Q: The target is a stress response protein from Enterobacteriaceae, possibly a single domain of it: MQKKMTVDFANTMHDGASVSLRGNLISHKGEDRYVFRDKSGEINVVIPAAVFDGREVQPDQMINISGSLDKKSAPAVVRVTHLQK

The starting antibody Fv, with heavy (HC) and light (LC) chains each numbered sequentially, is: VH: DVQLQESGPSLVKPSQTLSLTCSVTGDEDSDDAWSWIRKFPGNRLEYMGYVESDGEANYNPSLKSRISITRDTSKNQYYLDLNSVTTEDTATYYCANFSLQYWGQGTLVTVSA VL: DIVLTQSPATLSVTPGNSVSLSCRASQSISDRLHWYQQKSHESPRLLIKYANRLESGIPSRFSGSGSGTDFTLSINSVETEDFGMYFCQQRYNPPLTFGGGTKLEIK

A model of the two together, with the target as the first chain:
Amino acid sequence: MQKKMTVDFANTMHDGASVSLRGNLISHKGEDRYVFRDKSGEINVVIPAAVFDGREVQPDQMINISGSLDKKSAPAVVRVTHLQK
Amino acid sequence: DVQLQESGPSLVKPSQTLSLTCSVTGDEDSDDAWSWIRKFPGNRLEYMGYVESDGEANYNPSLKSRISITRDTSKNQYYLDLNSVTTEDTATYYCANFSLQYWGQGTLVTVSA
Amino acid sequence: DIVLTQSPATLSVTPGNSVSLSCRASQSISDRLHWYQQKSHESPRLLIKYANRLESGIPSRFSGSGSGTDFTLSINSVETEDFGMYFCQQRYNPPLTFGGGTKLEIK
């Protein structure tokens, strides 16, 4: 089972760290970039269309995402590889 | 609403192990990590380390192998053990969640012969 | 370790005036800087996350700015309840270090 963590915890991890989060997509920044939020904070995420796999996600829907932290980009992002409603 | 309370001895002799418990009540986030922080005389804060929801811990290198942070999820309790203390470990000890949004009241621990 | 240098060490102000507190990091920490207030006989209180994100319940006279290495906490029209210690903390890489603090006191 994937270990869940808070957004704030993910924000402190090293580049390349595996992250697993539960929260909401609250903003679309354009292309495949979004802002993801939980009770602890907000983090930028990249979610390719293939990861959505035709599903629609509303801002009030709690979702689980997992992927890797990329601190080399500006701003730093989670590159999402799995999304579950 | 989350409440945290530190408990343990207020006086410890040099070379002994300082052991503290953080008891957490209320609506905590089970995915959070939990921190220990101390404030020295003179208002210097030191982040000591944290323990994750799965029990994995991360420690400030300044404490080397003297520190252990553990948890008991069934009791909602978090523990600090600091080995081989000296008078330089005299401080007010706080537990907090990882984001430092929720803090205990703090407990002063004096290390004195 | 990432070192945070807060200045000034002590800041005296008459209530009603505005102040700015500085925190400088020894390397870039992006926006991963949080601010805390600690009044006498109280535990620290989170004020601002991520350089400029005001925590819920904190008065709007508090604000933060900066990115990279230079950060500022501003208090517009200081009130008597604002006196105490202010700490910055970097959360970019462990260990999650604090600055040395600024004491805000009545002039």

A: All the structures and binding outcomes here are computed predictions, not measurements.

Q: What does HC Tyr50Arg, in CDR-H2, do?

A: This variant is predicted to bind far more weakly. Tyr50 rests against Phe9 in a target helix, and with arginine the model finds no reliable binding arrangement. A flexible, charged side chain is probably a poor substitute for a ring beside that hydrophobic residue. The starting design remains the parent.

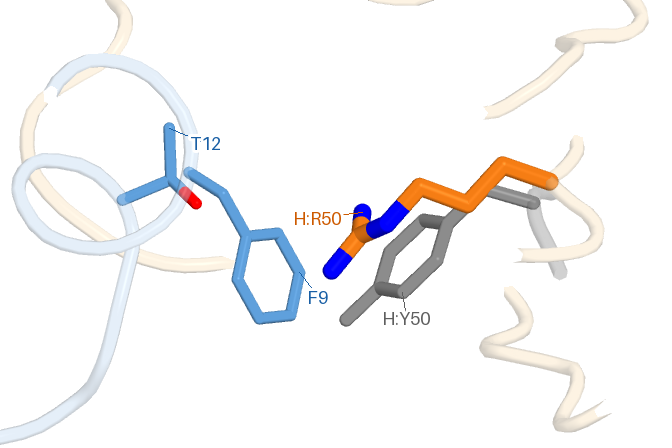
HC Tyr50Arg near target Phe9 and Thr12, with the old side chain gray, the new one orange and target residues blue. Throughout, dashed lines are the polar contacts of just the one model drawn; some don't hold up in repeat predictions, and the text doesn't count them.

Q: How about HC Phe98Leu with LC Arg91His, one in each CDR3?

A: Predicted binding is far weaker. In the parent, Phe98 lies against the target's Asp8, Phe9 and Thr12, while Arg91 forms a salt bridge with Asp8. Leucine offers less surface and histidine is mostly uncharged, so either could explain why the variant cannot be placed with confidence.

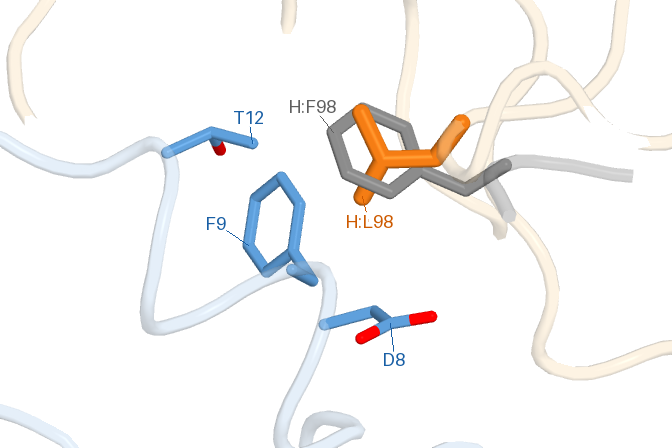
HC Phe98Leu beside target Asp8, Phe9 and Thr12.

Q: And LC Arg53Tyr, in CDR-L2, with LC Arg91Leu?

A: The pair is predicted to bind more weakly. Two salt bridges disappear, from Arg53 to target Glu42 and from Arg91 to target Asp8, and the neutral replacements only graze the target. LC Tyr50 shifts its packing from Asn11 to Gly41, and LC Pro94 meets Thr12. Lost charge pairing is a likely cause, though the two mutations cannot be separated.

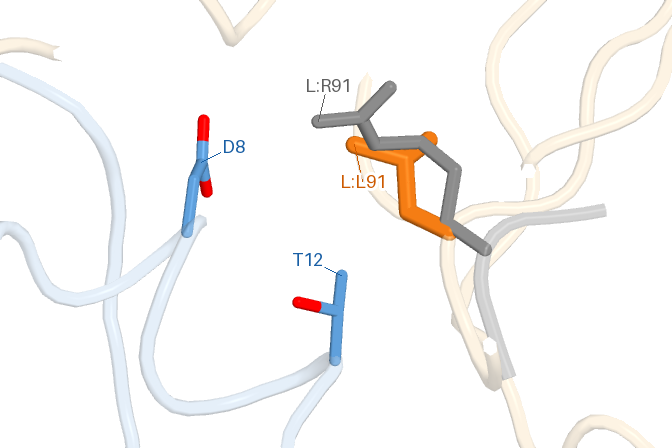
LC Arg91Leu with target Asp8 and Thr12.

Q: What happens with LC Arg32Thr, in CDR-L1?

A: Predicted binding is about the same, and the parent stays. Arg32 lies against target Asn11 and hydrogen-bonds to it, backbone included, whereas threonine makes no lasting contact. Those bonds apparently add little, perhaps because water serves the same groups about as well.

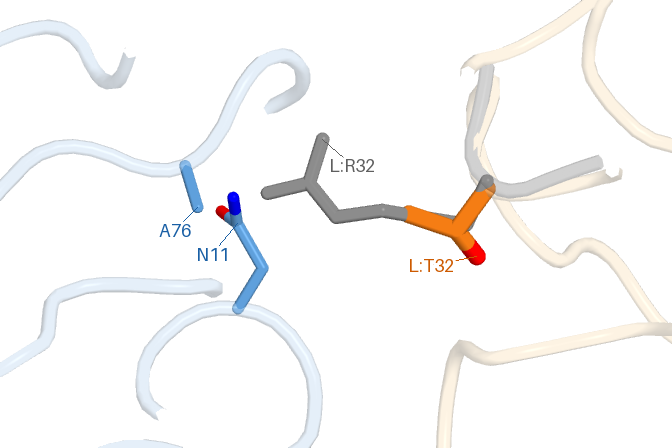
LC Arg32Thr near target Asn11 and Ala76.

Q: What about HC Ser99Thr in CDR-H3 with LC Asn93Leu in CDR-L3?

A: Together they are predicted to bind much more weakly. Ser99 sits against target Asp8, and Asn93 hydrogen-bonds to target Lys71. Threonine's extra methyl might crowd the helix, and leucine cannot make that bond, but the model offers no dependable structure to distinguish these explanations.

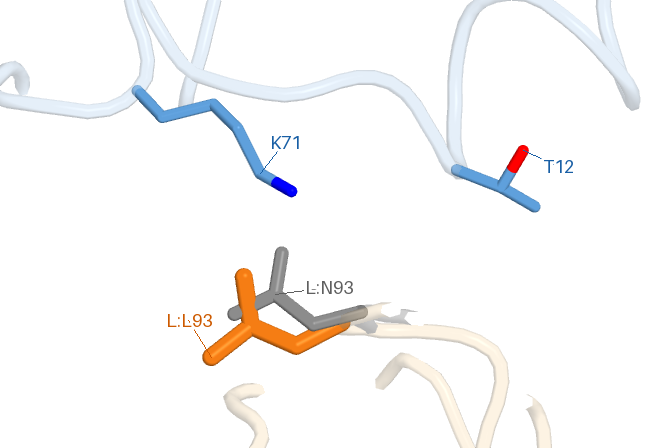
LC Asn93Leu, laid onto the parent's pose, with target Thr12 and Lys71.

Q: How do HC Ala33Ile in CDR-H1 and HC Ala57Thr in CDR-H2 fare?

A: This variant is predicted to bind more tightly and becomes the parent. Ala33 hardly reaches target Phe9, whereas isoleucine packs against it. Position 57 has no stable contact either way. Better hydrophobic burial is plausible, although neither mutation appears alone. The gain comes despite HC Asp31 and Asp32 losing contact with target Lys4, Met5 and Thr6, and Asp31 approaching the like-charged Asp8.

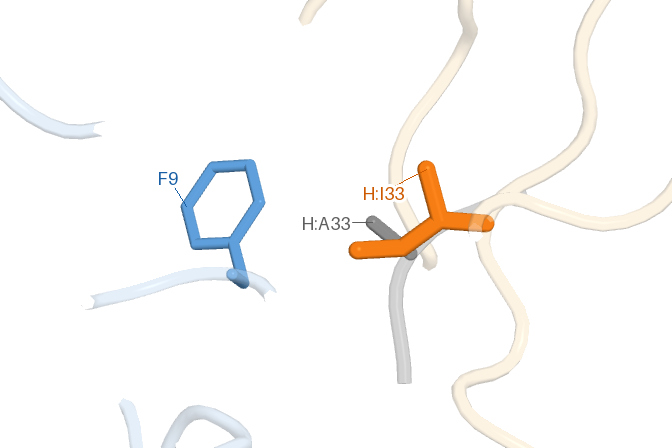
HC Ala33Ile next to target Phe9.

Q: What comes of HC Glu52Met, in CDR-H2, with LC Asn93Gly?

A: The prediction is weaker binding. Methionine keeps Glu52's contact with target Phe9 but loses its salt bridge to Lys3, and HC Asp54 loses its own bridge to that lysine. Glycine gives up the hydrogen bond to target Lys71, and LC Arg32 loses its bond to the Asn11 backbone. Releasing Lys3 may be the main cost, but it is not isolated.

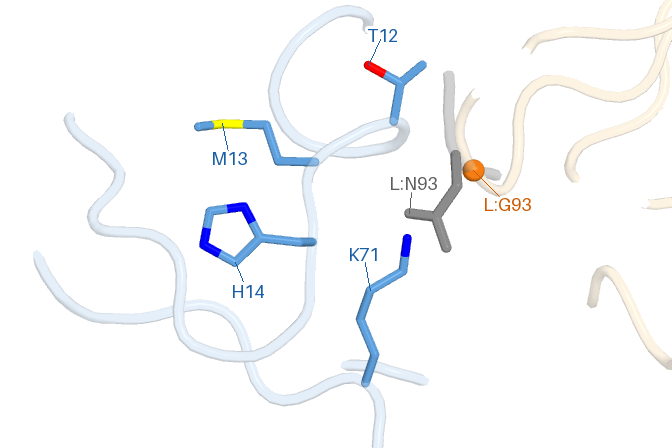
LC Asn93Gly among target Thr12, Met13, His14 and Lys71.

Q: And LC Arg91Tyr with LC Asn93Ile?

A: These are predicted to bind far more weakly, with no trustworthy placement on the target. Tyrosine cannot reproduce the salt bridge to target Asp8, nor isoleucine the hydrogen bond to Lys71. Both put greasier groups near charged residues, which may be the difficulty.

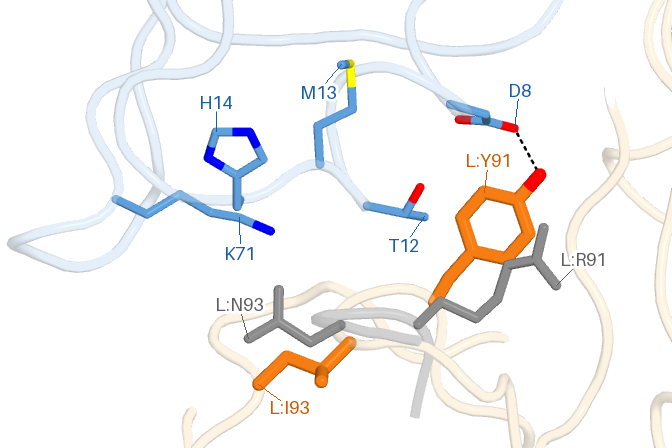
LC Arg91Tyr and Asn93Ile with target Asp8, Thr12, Met13, His14 and Lys71.

Q: What do LC Ser30Asp and LC Arg32Ile do in CDR-L1?

A: They are predicted to bind more tightly, and both pass into the new parent. Ser30 has no persistent contact, but aspartate reaches a target loop, touching Pro75 and hydrogen-bonding to the Ala76 backbone. Isoleucine still packs against target Asn11, without arginine's hydrogen bonds. HC Asp31 also moves away from Asp8. The added loop contact could explain the gain, though the credit belongs to the pair.

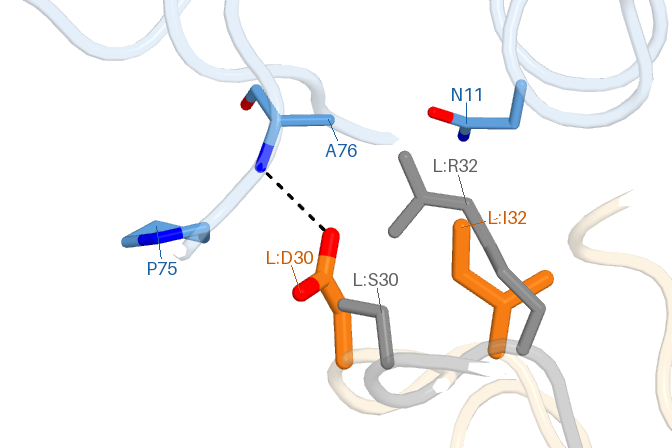
LC Arg32Ile and Ser30Asp with target Asn11, Pro75 and Ala76.

Q: What about LC Pro94Leu, in CDR-L3?

A: Tighter binding is predicted, so this becomes the parent. Proline only brushes target Thr12, while leucine settles against it, probably burying more nonpolar surface. LC Tyr50 also trades hydrogen bonds with target Asp8 and Asn11 for one to the Ser40 backbone and packing against Gly41. The mutation helps on its own, though perhaps partly through that rearrangement.

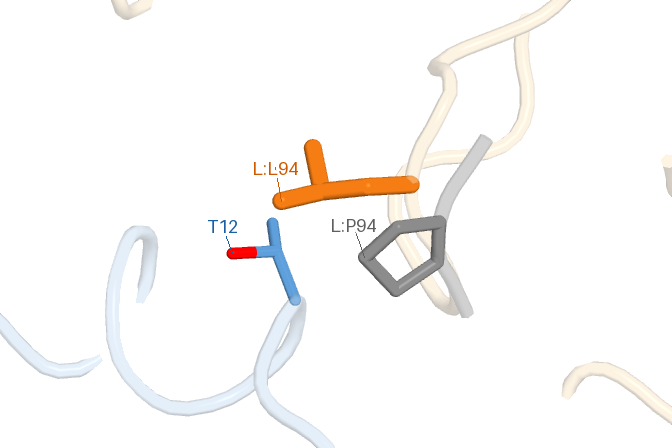
LC Pro94Leu beside target Thr12.

Q: How does LC Ile32Lys with LC Asn93Gly compare?

A: Predicted binding is essentially unchanged, and the parent is kept. Lysine touches target Asn11 as isoleucine does, while glycine loses the bond to Lys71. LC Tyr50 returns from Ser40 and Gly41 to Asp8. Unless the two effects cancel, Asn93's hydrogen bond seems dispensable.

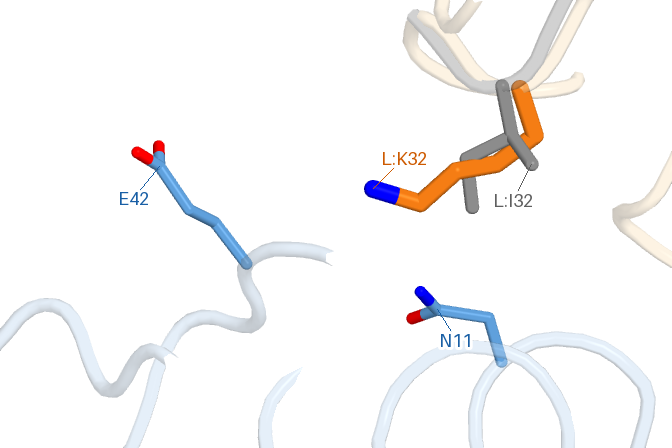
LC Ile32Lys with target Asn11 and Glu42.

Q: And HC Phe98Lys with LC Leu94Thr?

A: This variant is predicted to bind far more weakly, and its position on the target is uncertain. In the parent, Phe98 covers target Asp8 and Phe9, and Leu94 covers Thr12. Putting a charge at one hydrophobic contact and a smaller, polar residue at the other probably undermines the grip on the helix.

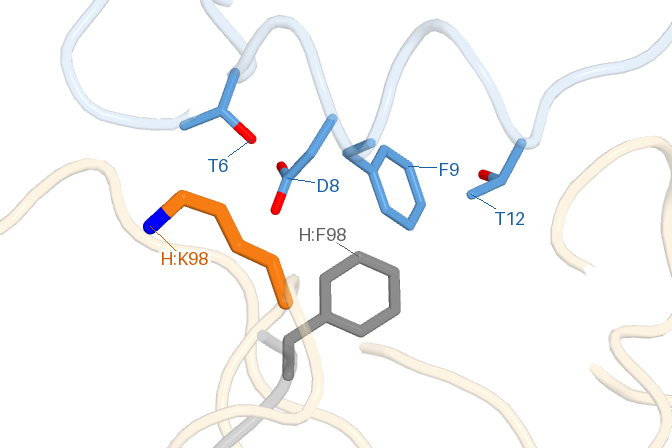
HC Phe98Lys near target Thr6, Asp8, Phe9 and Thr12.

Q: What follows from LC Ile32Gly with LC Arg53Ile?

A: They are predicted to bind more weakly. Neither new residue keeps a regular contact, so packing against target Asn11 and the salt bridge to Glu42 both go. LC Tyr50 also leaves Ser40 and Gly41. Threonine is tolerated at 32 without a contact, so glycine's flexibility or the lost charge at 53 may matter more than the lost packing.

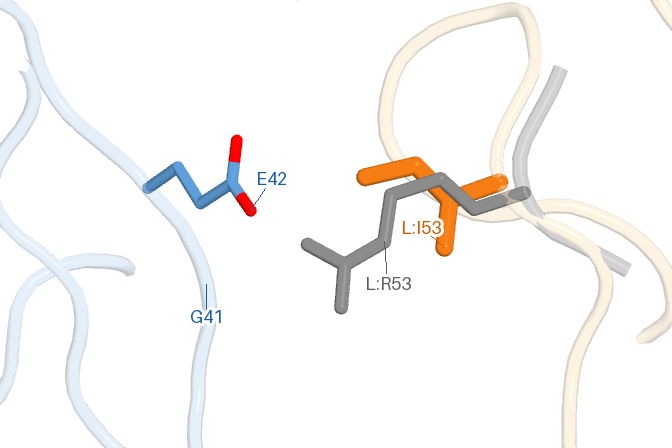
LC Arg53Ile with target Gly41 and Glu42.

Q: What does LC Tyr92Lys, in CDR-L3, do?

A: It is predicted to bind more weakly. Both residues lie against target Lys71 and hydrogen-bond to it through their own backbone, so the contacts alone do not explain the drop. Possibly the ring makes a better surface for Lys71, while a second lysine repels it.

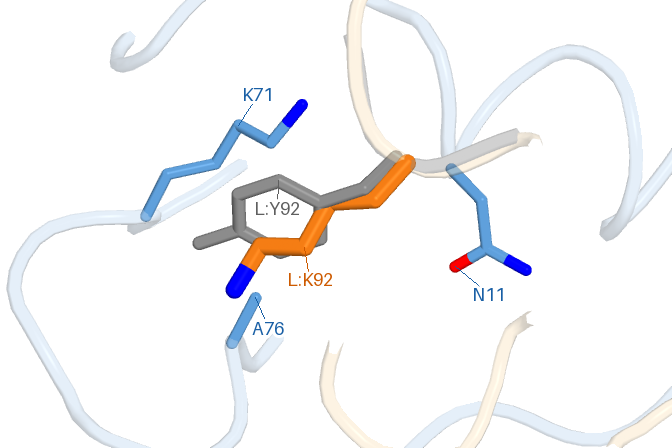
LC Tyr92Lys among target Asn11, Lys71 and Ala76.

Q: How about HC Phe98Met with LC Tyr92Gln?

A: Far weaker binding is predicted, and no convincing complex forms. The parent's rings against target Asp8 and Phe9 and against Lys71 both give way to flexible chains. Flat aromatic surfaces may matter at either site or at both.

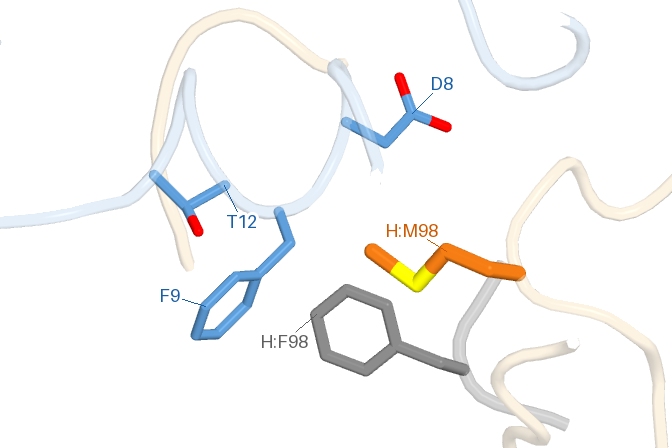
HC Phe98Met beside target Asp8, Phe9 and Thr12.

Q: And LC Arg53Lys?

A: It is predicted to bind about as well as the parent, which stays. Arginine forms a salt bridge with target Glu42 but also sits near the like-charged Arg37. Lysine only skims Glu42 and avoids that close approach. The effects may offset each other, or a nearby positive charge may be enough.

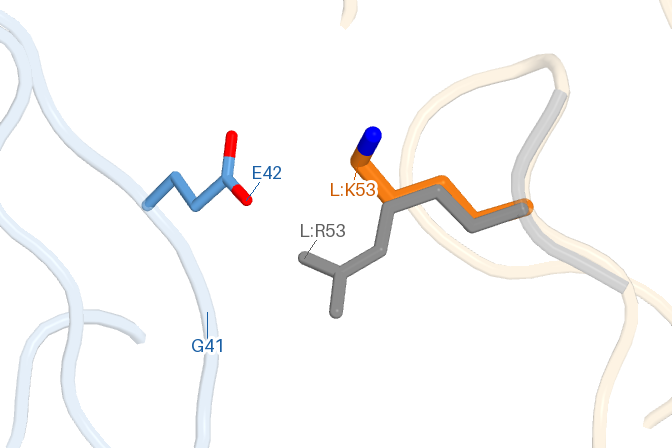
LC Arg53Lys near target Gly41 and Glu42.

Q: Which design is best overall?

A: The one carrying HC Ala33Ile and Ala57Thr with LC Ser30Asp, Arg32Ile and Pro94Leu. Its interface is modelled with confidence, and it is predicted to bind far more tightly than the starting design: VH: DVQLQESGPSLVKPSQTLSLTCSVTGDEDSDDIWSWIRKFPGNRLEYMGYVESDGETNYNPSLKSRISITRDTSKNQYYLDLNSVTTEDTATYYCANFSLQYWGQGTLVTVSA VL: DIVLTQSPATLSVTPGNSVSLSCRASQSIDDILHWYQQKSHESPRLLIKYANRLESGIPSRFSGSGSGTDFTLSINSVETEDFGMYFCQQRYNLPLTFGGGTKLEIK

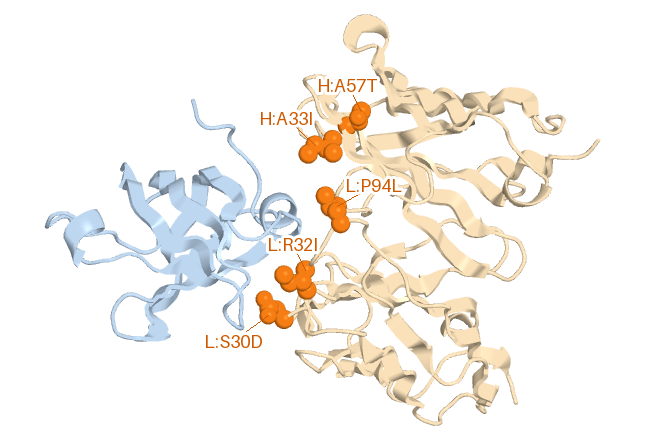
The final complex, with the target pale blue, the binder pale orange and side chains that differ from the start as orange spheres.

Q: What does this target want from a binder?

A: The predictions favor hydrophobic cover for the target helix: aromatic HC Tyr50 and Phe98 plus aliphatic HC Ile33 around Phe9, and LC Leu94 on Thr12. Around that core they favor complementary charges, with LC Arg91 at Asp8, HC Glu52 and Asp54 at Lys3, and arginine or lysine at LC 53 near Glu42. On the target's loops, they favor aromatic LC Tyr92 against Lys71 and a hydrogen-bond acceptor, LC Asp30, at the Ala76 backbone. LC 32 accepts varied side chains.

They disfavor a positive charge at HC 50 or LC 92. Every variant replacing HC Phe98 or LC Arg91, or putting a bulky hydrophobic residue at LC 93, also has weaker predicted binding. Each of those includes a second mutation, so these positions call for caution even though their separate costs are unknown.